Sequence changes in a two-helix face of a minibinder against a Rhodocyclales stress-response A/B barrel protein

The target was a stress-response A/B barrel domain-containing protein from Rhodocyclales. Its binding site poses a mixed chemical problem. A greasy strip formed by target residues L107, P108, L110 and A111 continues into a loop containing H103, P104 and A105. Around this strip lie acidic residues (D102, E114, E115) and basic ones (R49, R63). A binder must therefore cover nonpolar surface while placing its charges beside the correct partners. Every structure and every outcome described here is a computed view of the interface from structure prediction; none was measured in the laboratory.

Target sequence: MAARQDEGAAGDAVRARPGGQGARICGGRVIHHLVLFRLRPGVAREDARLARVLAQMDELPGRIGLIRGWEHGWNLVADAQAWDYGLHAQFGDRAALEAYFDHPAHLPVLAQWEEIAELAFCDFEE

The binder was a 66-residue minibinder that met the target with two helices. In the starting design, helix 1 placed M23 and I27 against the greasy strip, Y30 against P104, and R19 and K26 in salt bridges with E114 and D102. Helix 2 contributed F41, Y42, M48, V49 and V52, mostly through nonpolar contact, and R59 paired with E115. This design served as the first reference.

Starting design: GRMEKVERVVREYEESAERHGEMVEKIEKYLKKASGDEKEFYIEGIIMVLEVFIDKVKRLIEELKQ

Predicted complex (target, then binder):
């Protein structure tokens, strides 16, 4: 779940392995969407807002056909640099990722997350 | 200081109003094309975005009262 505006043109979105198309035997590249969440001061894990947004996150793959991978969970290792929660989502290409950002099922979930957490993200192709 | 807080609150209000307004507008465009169960789902989505905005505004008001 990421807060991201369209960034304009131009990406080095695709790199084939030596000898041709695609990076792997069974498929081409996918877009990986990684999001880290850090709960704002005063937001406990028992906060009703957090429970609500997590339940809605579980529903997104069923409502957004663009999603090809969807995993999320709490941080396991205590560290001063660790964030609290993570999402790994996958999409078929950059156009699918961009459509996901503005998808009407995604936007209310994004708004709710932004209320209770700081977000950081990284989008890459592999 | 107090003036820095006021400037920050005003900026945060303006940014939040723009962002949540854009979200609602995008959902509304899909709602106009939706049918059946999707309409109710999108209406609930608009409500959720508006409620988040209201909560943000309430917190900004409380900051200024302090």
């Amino acid at each position: 779940m990421a807060a991201r505006q369209d960034e304009g043109a131009a990406g080095d979105a695709v790199r084939a392995r030596p000898g041709g198309q695609g990076a792997r035997i069974c498929g081409g590249r996918v877009i990986h969407h990684l999001v880290l969440f850090r709960l704002r001061p005063g937001v406990a894990r028992e906060d009703a807002r957090l429970a609500r947004v997590l339940a809605q996150m579980d529903e997104l793959p069923g409502r957004i056909g663009l999603i090809r991978g969807w995993e999320h969970g709490w941080n396991l290792v205590a560290d001063a640099q660790a964030w609290d929660y993570g999402l790994h989502a996958q999409f078929g290409d950059r156009a699918a990722l961009e459509a996901y950002f503005d998808h009407p099922a995604h936007l209310p979930v994004l708004a709710q997350w932004e209320e209770i957490a700081e977000l950081a993200f990284c989008d890459f192709e592999e | 200081g107090r003036m820095e807080k006021v400037e920050r609150v005003v900026r945060e209000y303006e940014e939040s109003a723009e962002r949540h307004g854009e979200m609602v507008e995008k959902i509304e465009k899909y709602l106009k094309k939706a049918s059946g169960d999707e309409k109710e789902f999108y209406i609930e989505g608009i409500i959720m975005v508006l409620e988040v905005f209201i909560d943000k505004v309430k917190r900004l008001i409380e900051e200024l009262k302090q």

The first mutant carried F to D at position 41. In the reference, F41 on helix 2 rested against target residues R63 and A105. Binding to the target after this mutation was predicted to be about unchanged, and the reference was kept. D41 held no lasting contact with the target, while K56 of the binder settled against E115. The contacts do not explain why losing the aromatic ring cost so little.

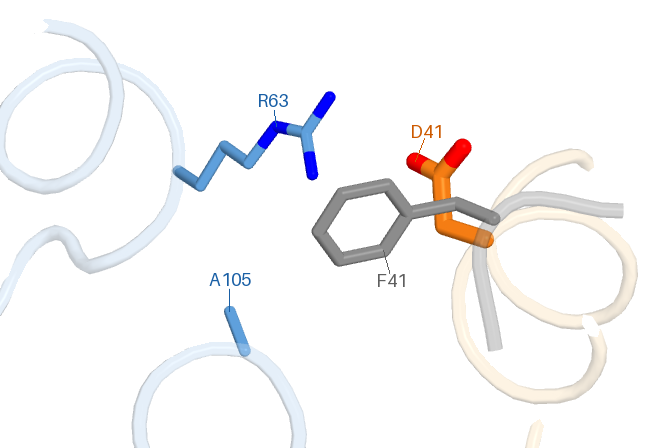
The F to D mutation at position 41, with the old side chain in gray, the new one in orange and target residues R63 and A105 in blue. Dashes in these pictures mark polar contacts in a single prediction; the discussion ignores those that don't recur across predictions.

The next mutant carried V to T at position 52, where the helix 2 valine lay against A111, Q112 and E115. Next to the reference, it was predicted to bind the target worse, and it was set aside. T52 still touched A111 and E115 but no longer Q112. Threonine is close to valine in size but more polar, so it was probably less suited to this partly greasy spot.

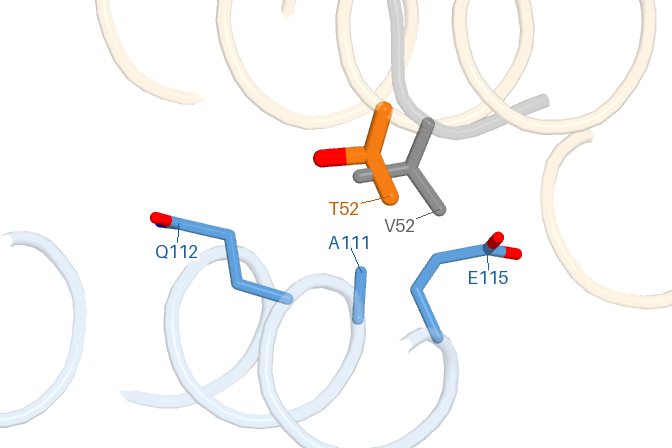
The V to T mutation at position 52, with target residues A111, Q112 and E115.

Three helix 2 mutations were then combined: V to P at position 49, K to N at position 56 and R to M at position 59. V49 had rested on P108, K56 had only grazed E115, and R59 had paired with E115 while sitting near the like-charged R49. When the three were introduced into the reference, predicted binding declined sharply, and the reference stood. The model gave no reliable placement for the mutant, so its contacts cannot be read. Proline tends to disrupt helices, a likely contributor, but the mutations were not separated.

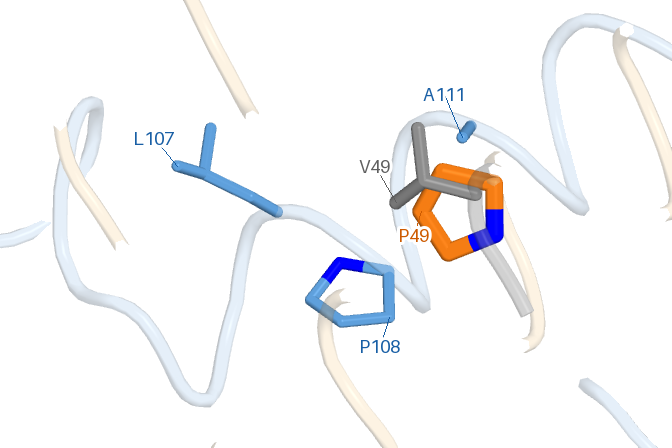
The V to P mutation at position 49, with the mutant laid onto the earlier design's pose and target residues L107, P108 and A111 shown.

Another mutant paired Y to W at position 30 with K to A at position 39. Y30, on helix 1, had contacted P104; K39, on helix 2, had no lasting contact with the target. Benchmarked against the reference, this mutant was predicted to rank higher for binding, and it became the new reference. W30 reached both H103 and P104, and its side chain hydrogen-bonded to the backbone of D102. The larger aromatic surface probably helped, although A39, which also touched nothing, was not tested alone.

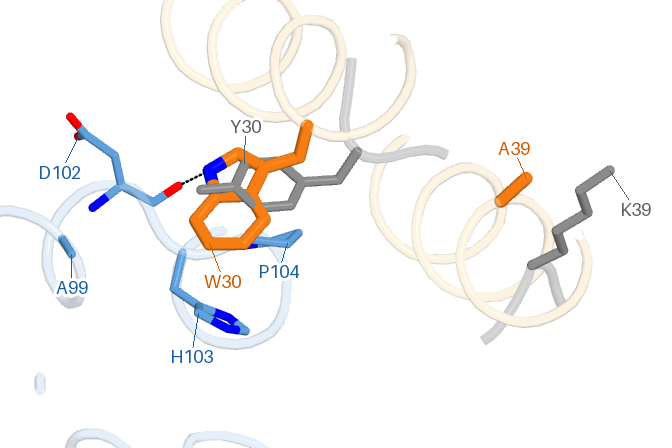
The Y to W mutation at position 30 and the K to A mutation at position 39, with target residues A99, D102, H103 and P104.

From this reference, a triple mutant combined K to E at position 26, V to F at position 52 and R to K at position 59. K26 had paired with D102 and also touched L107, V52 had lain against A111 and Q112, and R59 had paired with E115. Binding to the target after these mutations was predicted to be greatly reduced, and the reference was retained. No dependable pose emerged. E26 would have set a negative charge near acidic D102, a plausible source of trouble, but the shares of the three mutations remain unknown.

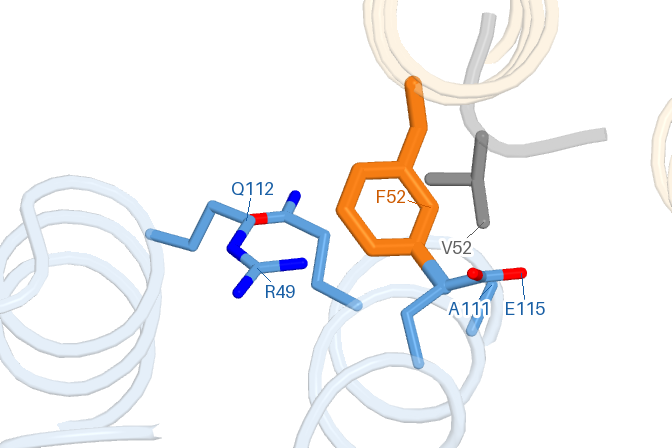
The V to F mutation at position 52, with target residues R49, A111, Q112 and E115.

The following mutant carried H to K at position 20 on helix 1, with G to R at position 45 and K to M at position 56 on helix 2. The old residues had made only marginal contact, with A111, P108 and E115 respectively. Next to the reference, this mutant was predicted to bind the target better, and it became the new reference. K20 formed a salt bridge with E115 and touched A111; R45 covered P104 and P108 despite the like charge of nearby R63; M56 rested on E115. I27 lost its contact with P108. The added charge pairing and coverage probably helped, but the gain belongs to the set.

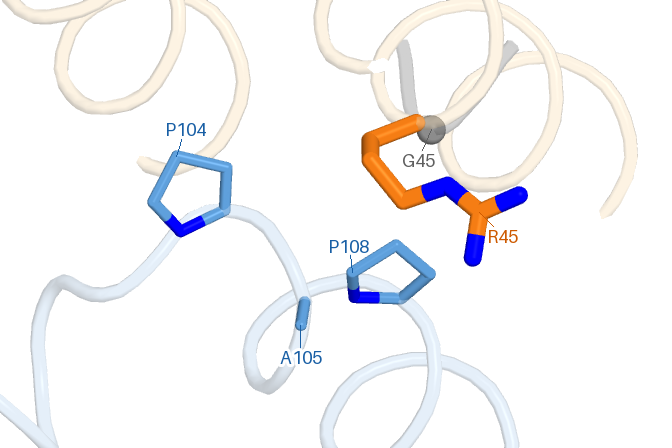
The G to R mutation at position 45, with target residues P104, A105 and P108.

A single mutation, M to K at position 56, then returned the starting residue to this site, where M56 had been lying against E115. When it was introduced into the reference, binding was predicted to improve, and the mutant was carried forward as the new reference. K56 kept the contact with E115 and added a salt bridge to it. R59 also came to rest on R49, while K20 lost its contact with A111. A positive charge probably suited this acidic neighbor better than an uncharged side chain.

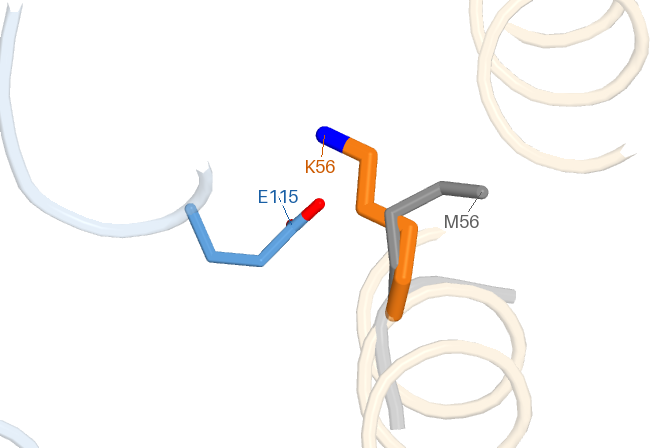
The M to K mutation at position 56, with target residue E115.

Two helix 2 residues changed together in the next mutant: R to Q at position 45 and M to K at position 48. R45 had covered P104 and P108, and M48 had touched P108. Benchmarked against the reference, the mutant was predicted to rank about equally for binding, so the reference did not change. Q45 and K48 kept the same contacts, which may be why the pair was tolerated.

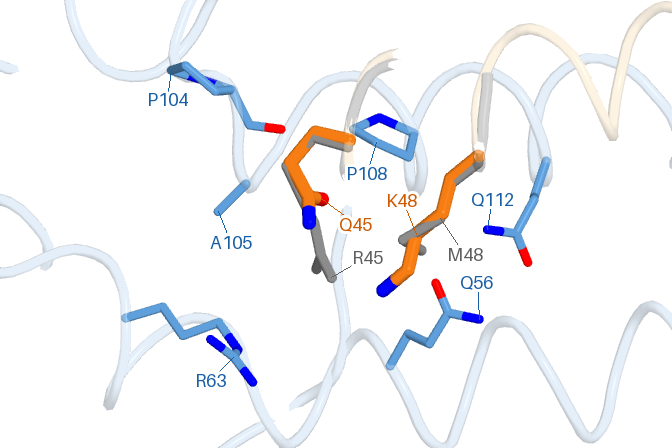
The R to Q mutation at position 45 and the M to K mutation at position 48, with target residues Q56, R63, P104, A105, P108 and Q112.

Another triple mutant had K to I at position 20, Y to A at position 42 and R to H at position 45. K20 had paired with E115, Y42 had lain on P104, and R45 had covered P104 and P108. Binding to the target after these mutations was predicted to be reduced, and the reference was kept. I20 and A42 made only glancing contacts, with A111 and P104. H45 touched P104, A105 and P108, and F41 shifted toward H103 and P104, but W30 lost its hydrogen bond and its contact with H103. The lost charge pair and aromatic ring may both have mattered; the combination does not say which did.

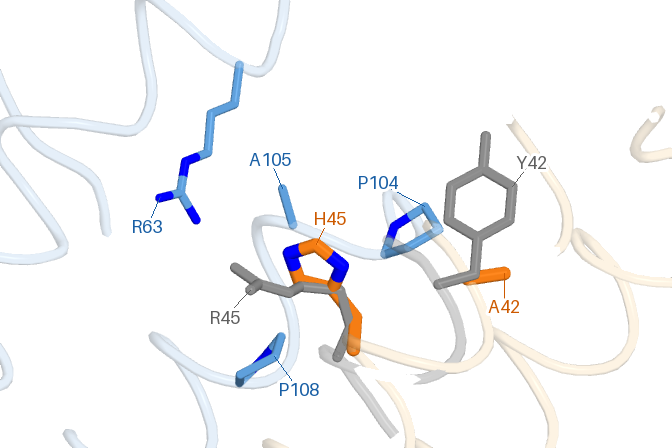
The R to H mutation at position 45 and the Y to A mutation at position 42, with target residues R63, P104, A105 and P108.

A further mutant joined K to Y at position 26, F to E at position 41 and R to W at position 59. K26 had bridged to D102 and touched L107, F41 had contacted R63 and A105, and R59 had rested on R49. Next to the reference, it was predicted to bind the target far worse, and it was dropped. Y26 touched D102 only, without a salt bridge, and W59 still met R49. E41 gained a salt bridge with R63, which evidently did not compensate. Losing the positive charge beside D102 is one likely cause among the three mutations.

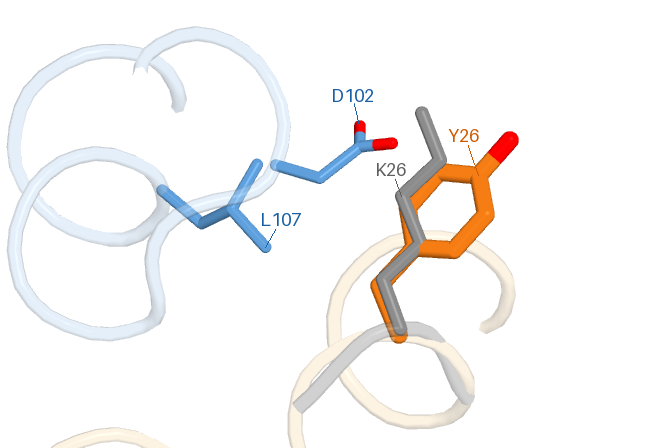
The K to Y mutation at position 26, with target residues D102 and L107.

Position 26 changed again in a mutant with K to F there, E to Q at position 22 and V to T at position 49. K26 had the same contacts as before, E22 had none, and V49 rested on P108. When these mutations were introduced into the reference, predicted binding declined, and the reference stood. F26 touched D102 but lost the salt bridge and L107, T49 only grazed P108, and K20 regained A111. An uncharged ring beside an acid was probably a poor exchange, though T49 may have contributed.

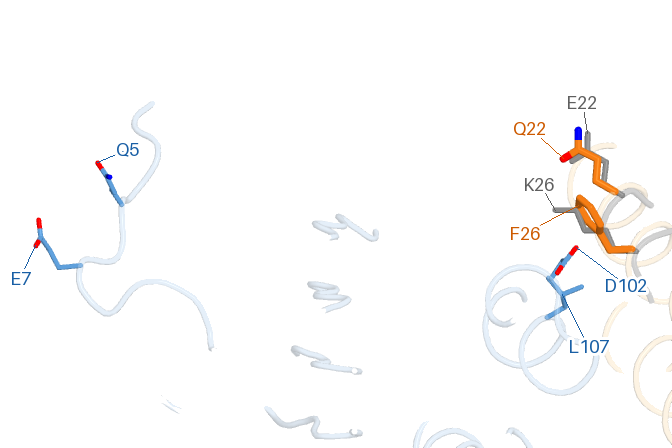
The K to F mutation at position 26 and the E to Q mutation at position 22, with target residues Q5, E7, D102 and L107.

A single mutation, M to A at position 23, tested the helix 1 methionine that lay against L110 and A111. Benchmarked against the reference, this mutant was predicted to rank lower for binding, and it was not adopted. A23 touched L107 instead, and K20 gained A111. The short alanine side chain probably left the greasy strip less well covered.

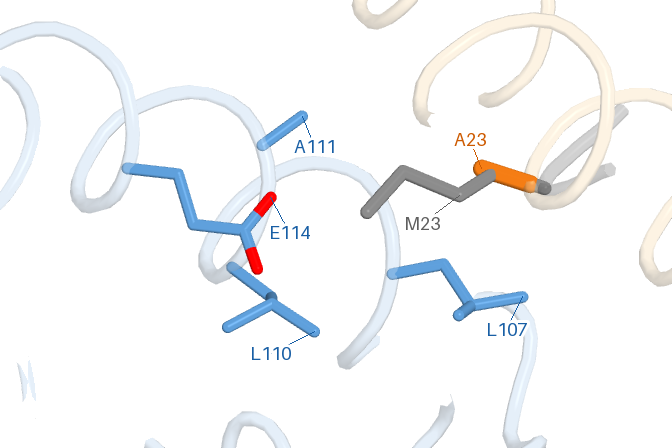
The M to A mutation at position 23, with target residues L107, L110, A111 and E114.

Three helix 2 mutations came next: F to Y at position 41, R to M at position 45 and M to Q at position 48. The old residues had touched R63 and A105, P104 and P108, and P108 respectively. Binding to the target after these mutations was predicted to be about unchanged, leaving the reference in place. Y41 and Q48 kept their predecessors' contacts, and M45 added A105. The preserved contacts fit the level result.

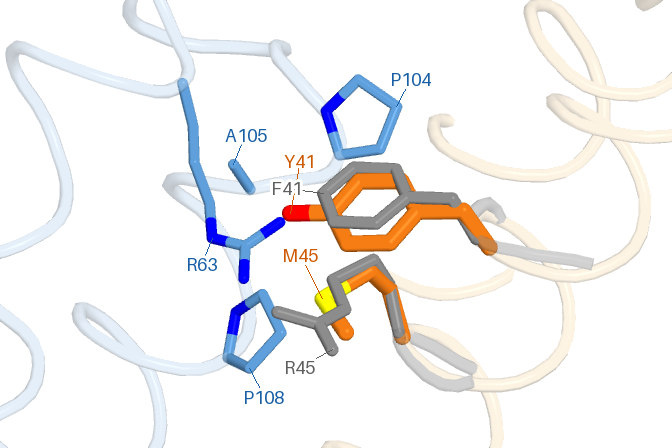
The R to M mutation at position 45 and the F to Y mutation at position 41, with target residues R63, P104, A105 and P108.

Another mutant placed basic residues at three helix 2 positions: F to K at 41, K to R at 56 and R to K at 59. F41 had met R63 and A105, K56 had paired with E115, and R59 had rested on R49. Next to the reference, it was predicted to bind the target worse, and the reference was retained. K41 had no lasting contact, R56 touched E115 without a salt bridge, and K59 only sat near like-charged R49. W30 also lost its hydrogen bond and H103. The weakened pairing with E115 may have contributed, but no single mutation can be blamed.

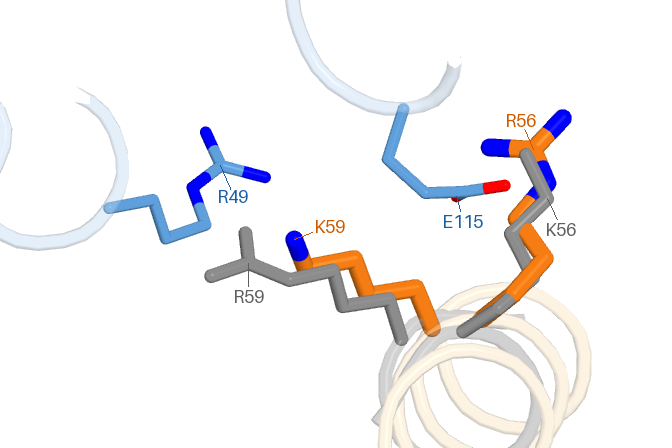
The K to R mutation at position 56 and the R to K mutation at position 59, with target residues R49 and E115.

The next mutant combined R to K at position 19, where R19 on helix 1 had paired with E114, with F to Y at position 41, where F41 had touched R63 and A105. When both were introduced into the reference, binding was predicted to decline, and they were not kept. K19 preserved the salt bridge and added Q5, Y41 kept the old contacts, and R45 gained hydrogen bonds to the backbone of P104 and A105. These contacts do not explain the decline.

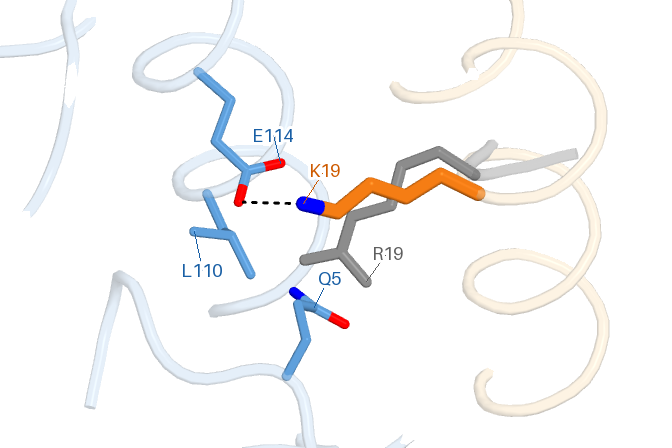
The R to K mutation at position 19, with target residues Q5, L110 and E114.

A mutant with two prolines followed: E to P at position 22, Y to R at position 42 and V to P at position 52. E22 had touched nothing, Y42 had lain on P104, and V52 had met A111, Q112 and E115. Benchmarked against the reference, it was predicted to rank far lower for binding, and the reference stood. No trustworthy pose was obtained. A proline in each helix probably disturbed the scaffold itself, although the mutations were not tested apart.

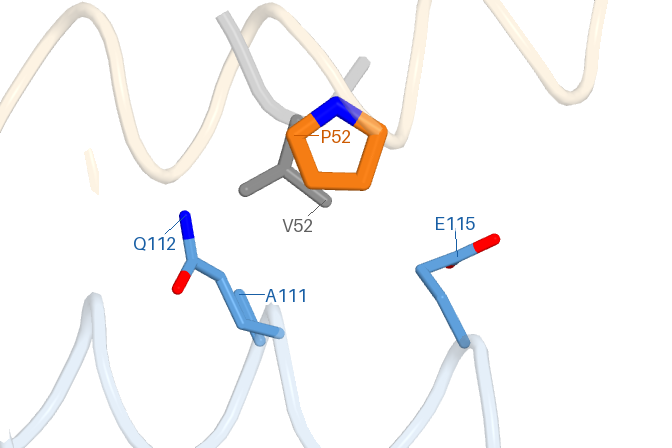
The V to P mutation at position 52, with target residues A111, Q112 and E115.

K to N at position 33 was tested alone, at a helix 1 site with no lasting target contact. Binding to the target after this mutation was predicted to be about unchanged, and the reference was kept. N33 also touched nothing, which fits a position away from the interface.

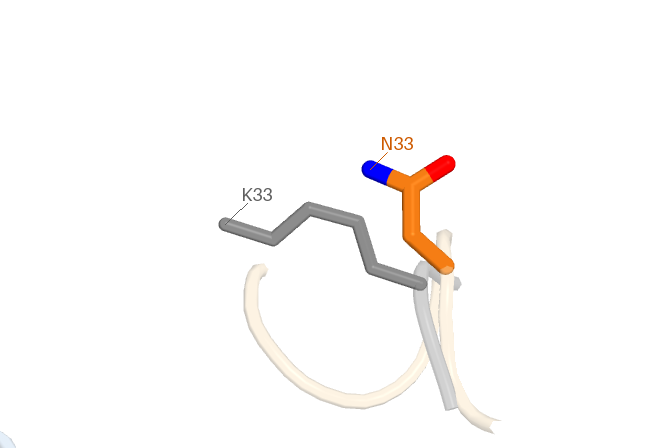
The K to N mutation at position 33, where no target residue is close enough to be drawn.

One more triple mutant altered the greasy core: M to Y at position 23, I to V at position 27 and V to Y at position 49. M23 had covered L110 and A111, I27 had met P104 and L107, and V49 had rested on P108. Next to the reference, it was predicted to bind the target far worse, and it was rejected. The model settled on no reliable pose. Two bulky tyrosines may have been too large for this surface, but the mutations were not separated.

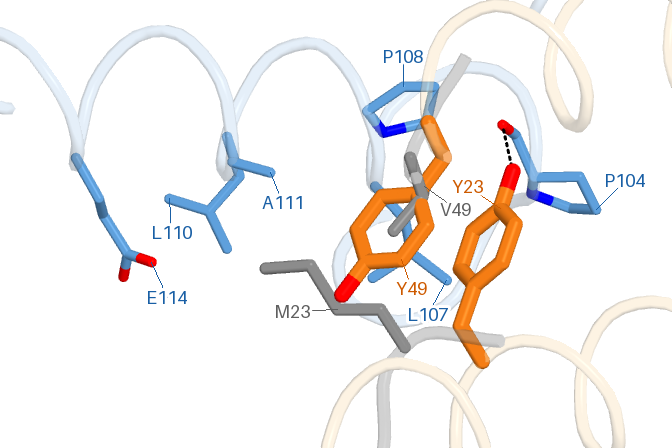
The M to Y mutation at position 23 and the V to Y mutation at position 49, with target residues P104, L107, P108, L110, A111 and E114.

The best design overall was therefore the reference established by M to K at position 56. It differed from the starting design by K20, W30, A39 and R45, with K56 as at the start, and it was predicted to bind far better than that design, with a confidently modelled interface.

Final design: GRMEKVERVVREYEESAERKGEMVEKIEKWLKKASGDEAEFYIERIIMVLEVFIDKVKRLIEELKQ

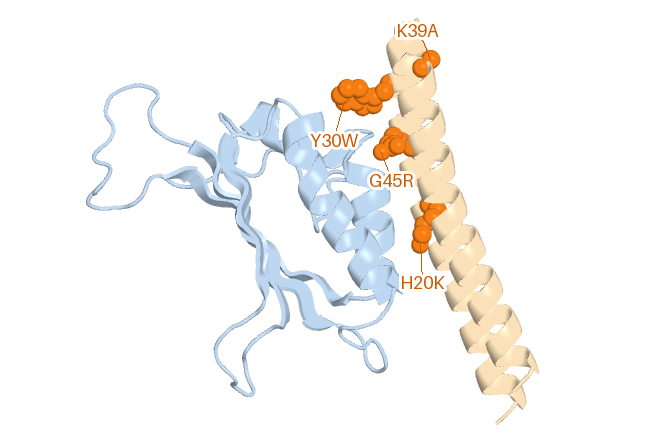
The whole final complex, with the target in pale blue, the binder in pale orange and the side chains that differ from the start as orange spheres.

Taken together, the predictions favored a binder with a nonpolar center and positive charges facing the target's acids. At binder position 23, methionine was preferred to alanine, and at position 52 valine was preferred to threonine; both comparisons were clean. I27 and V49 completed the greasy contact, but their replacements were tested only in combinations. Lysine at position 56 was clearly favored over methionine beside E115. Lysine at 20 and 26, facing E115 and D102, and arginine at 19, facing E114, appeared worth keeping, with less certainty because their changes came in groups. Tryptophan at position 30 was the favored aromatic for the H103 and P104 loop, and Y42 probably supported it. Positions 41, 45 and 48 were more forgiving: aspartate at 41 was tolerated alone, and several side chains at 45 and 48 were tolerated in pairs or triples. The predictions advised against proline within either helix, acidic or uncharged aromatic residues at position 26, and bulky aromatics in the greasy center, though each of these warnings rests on combined mutations.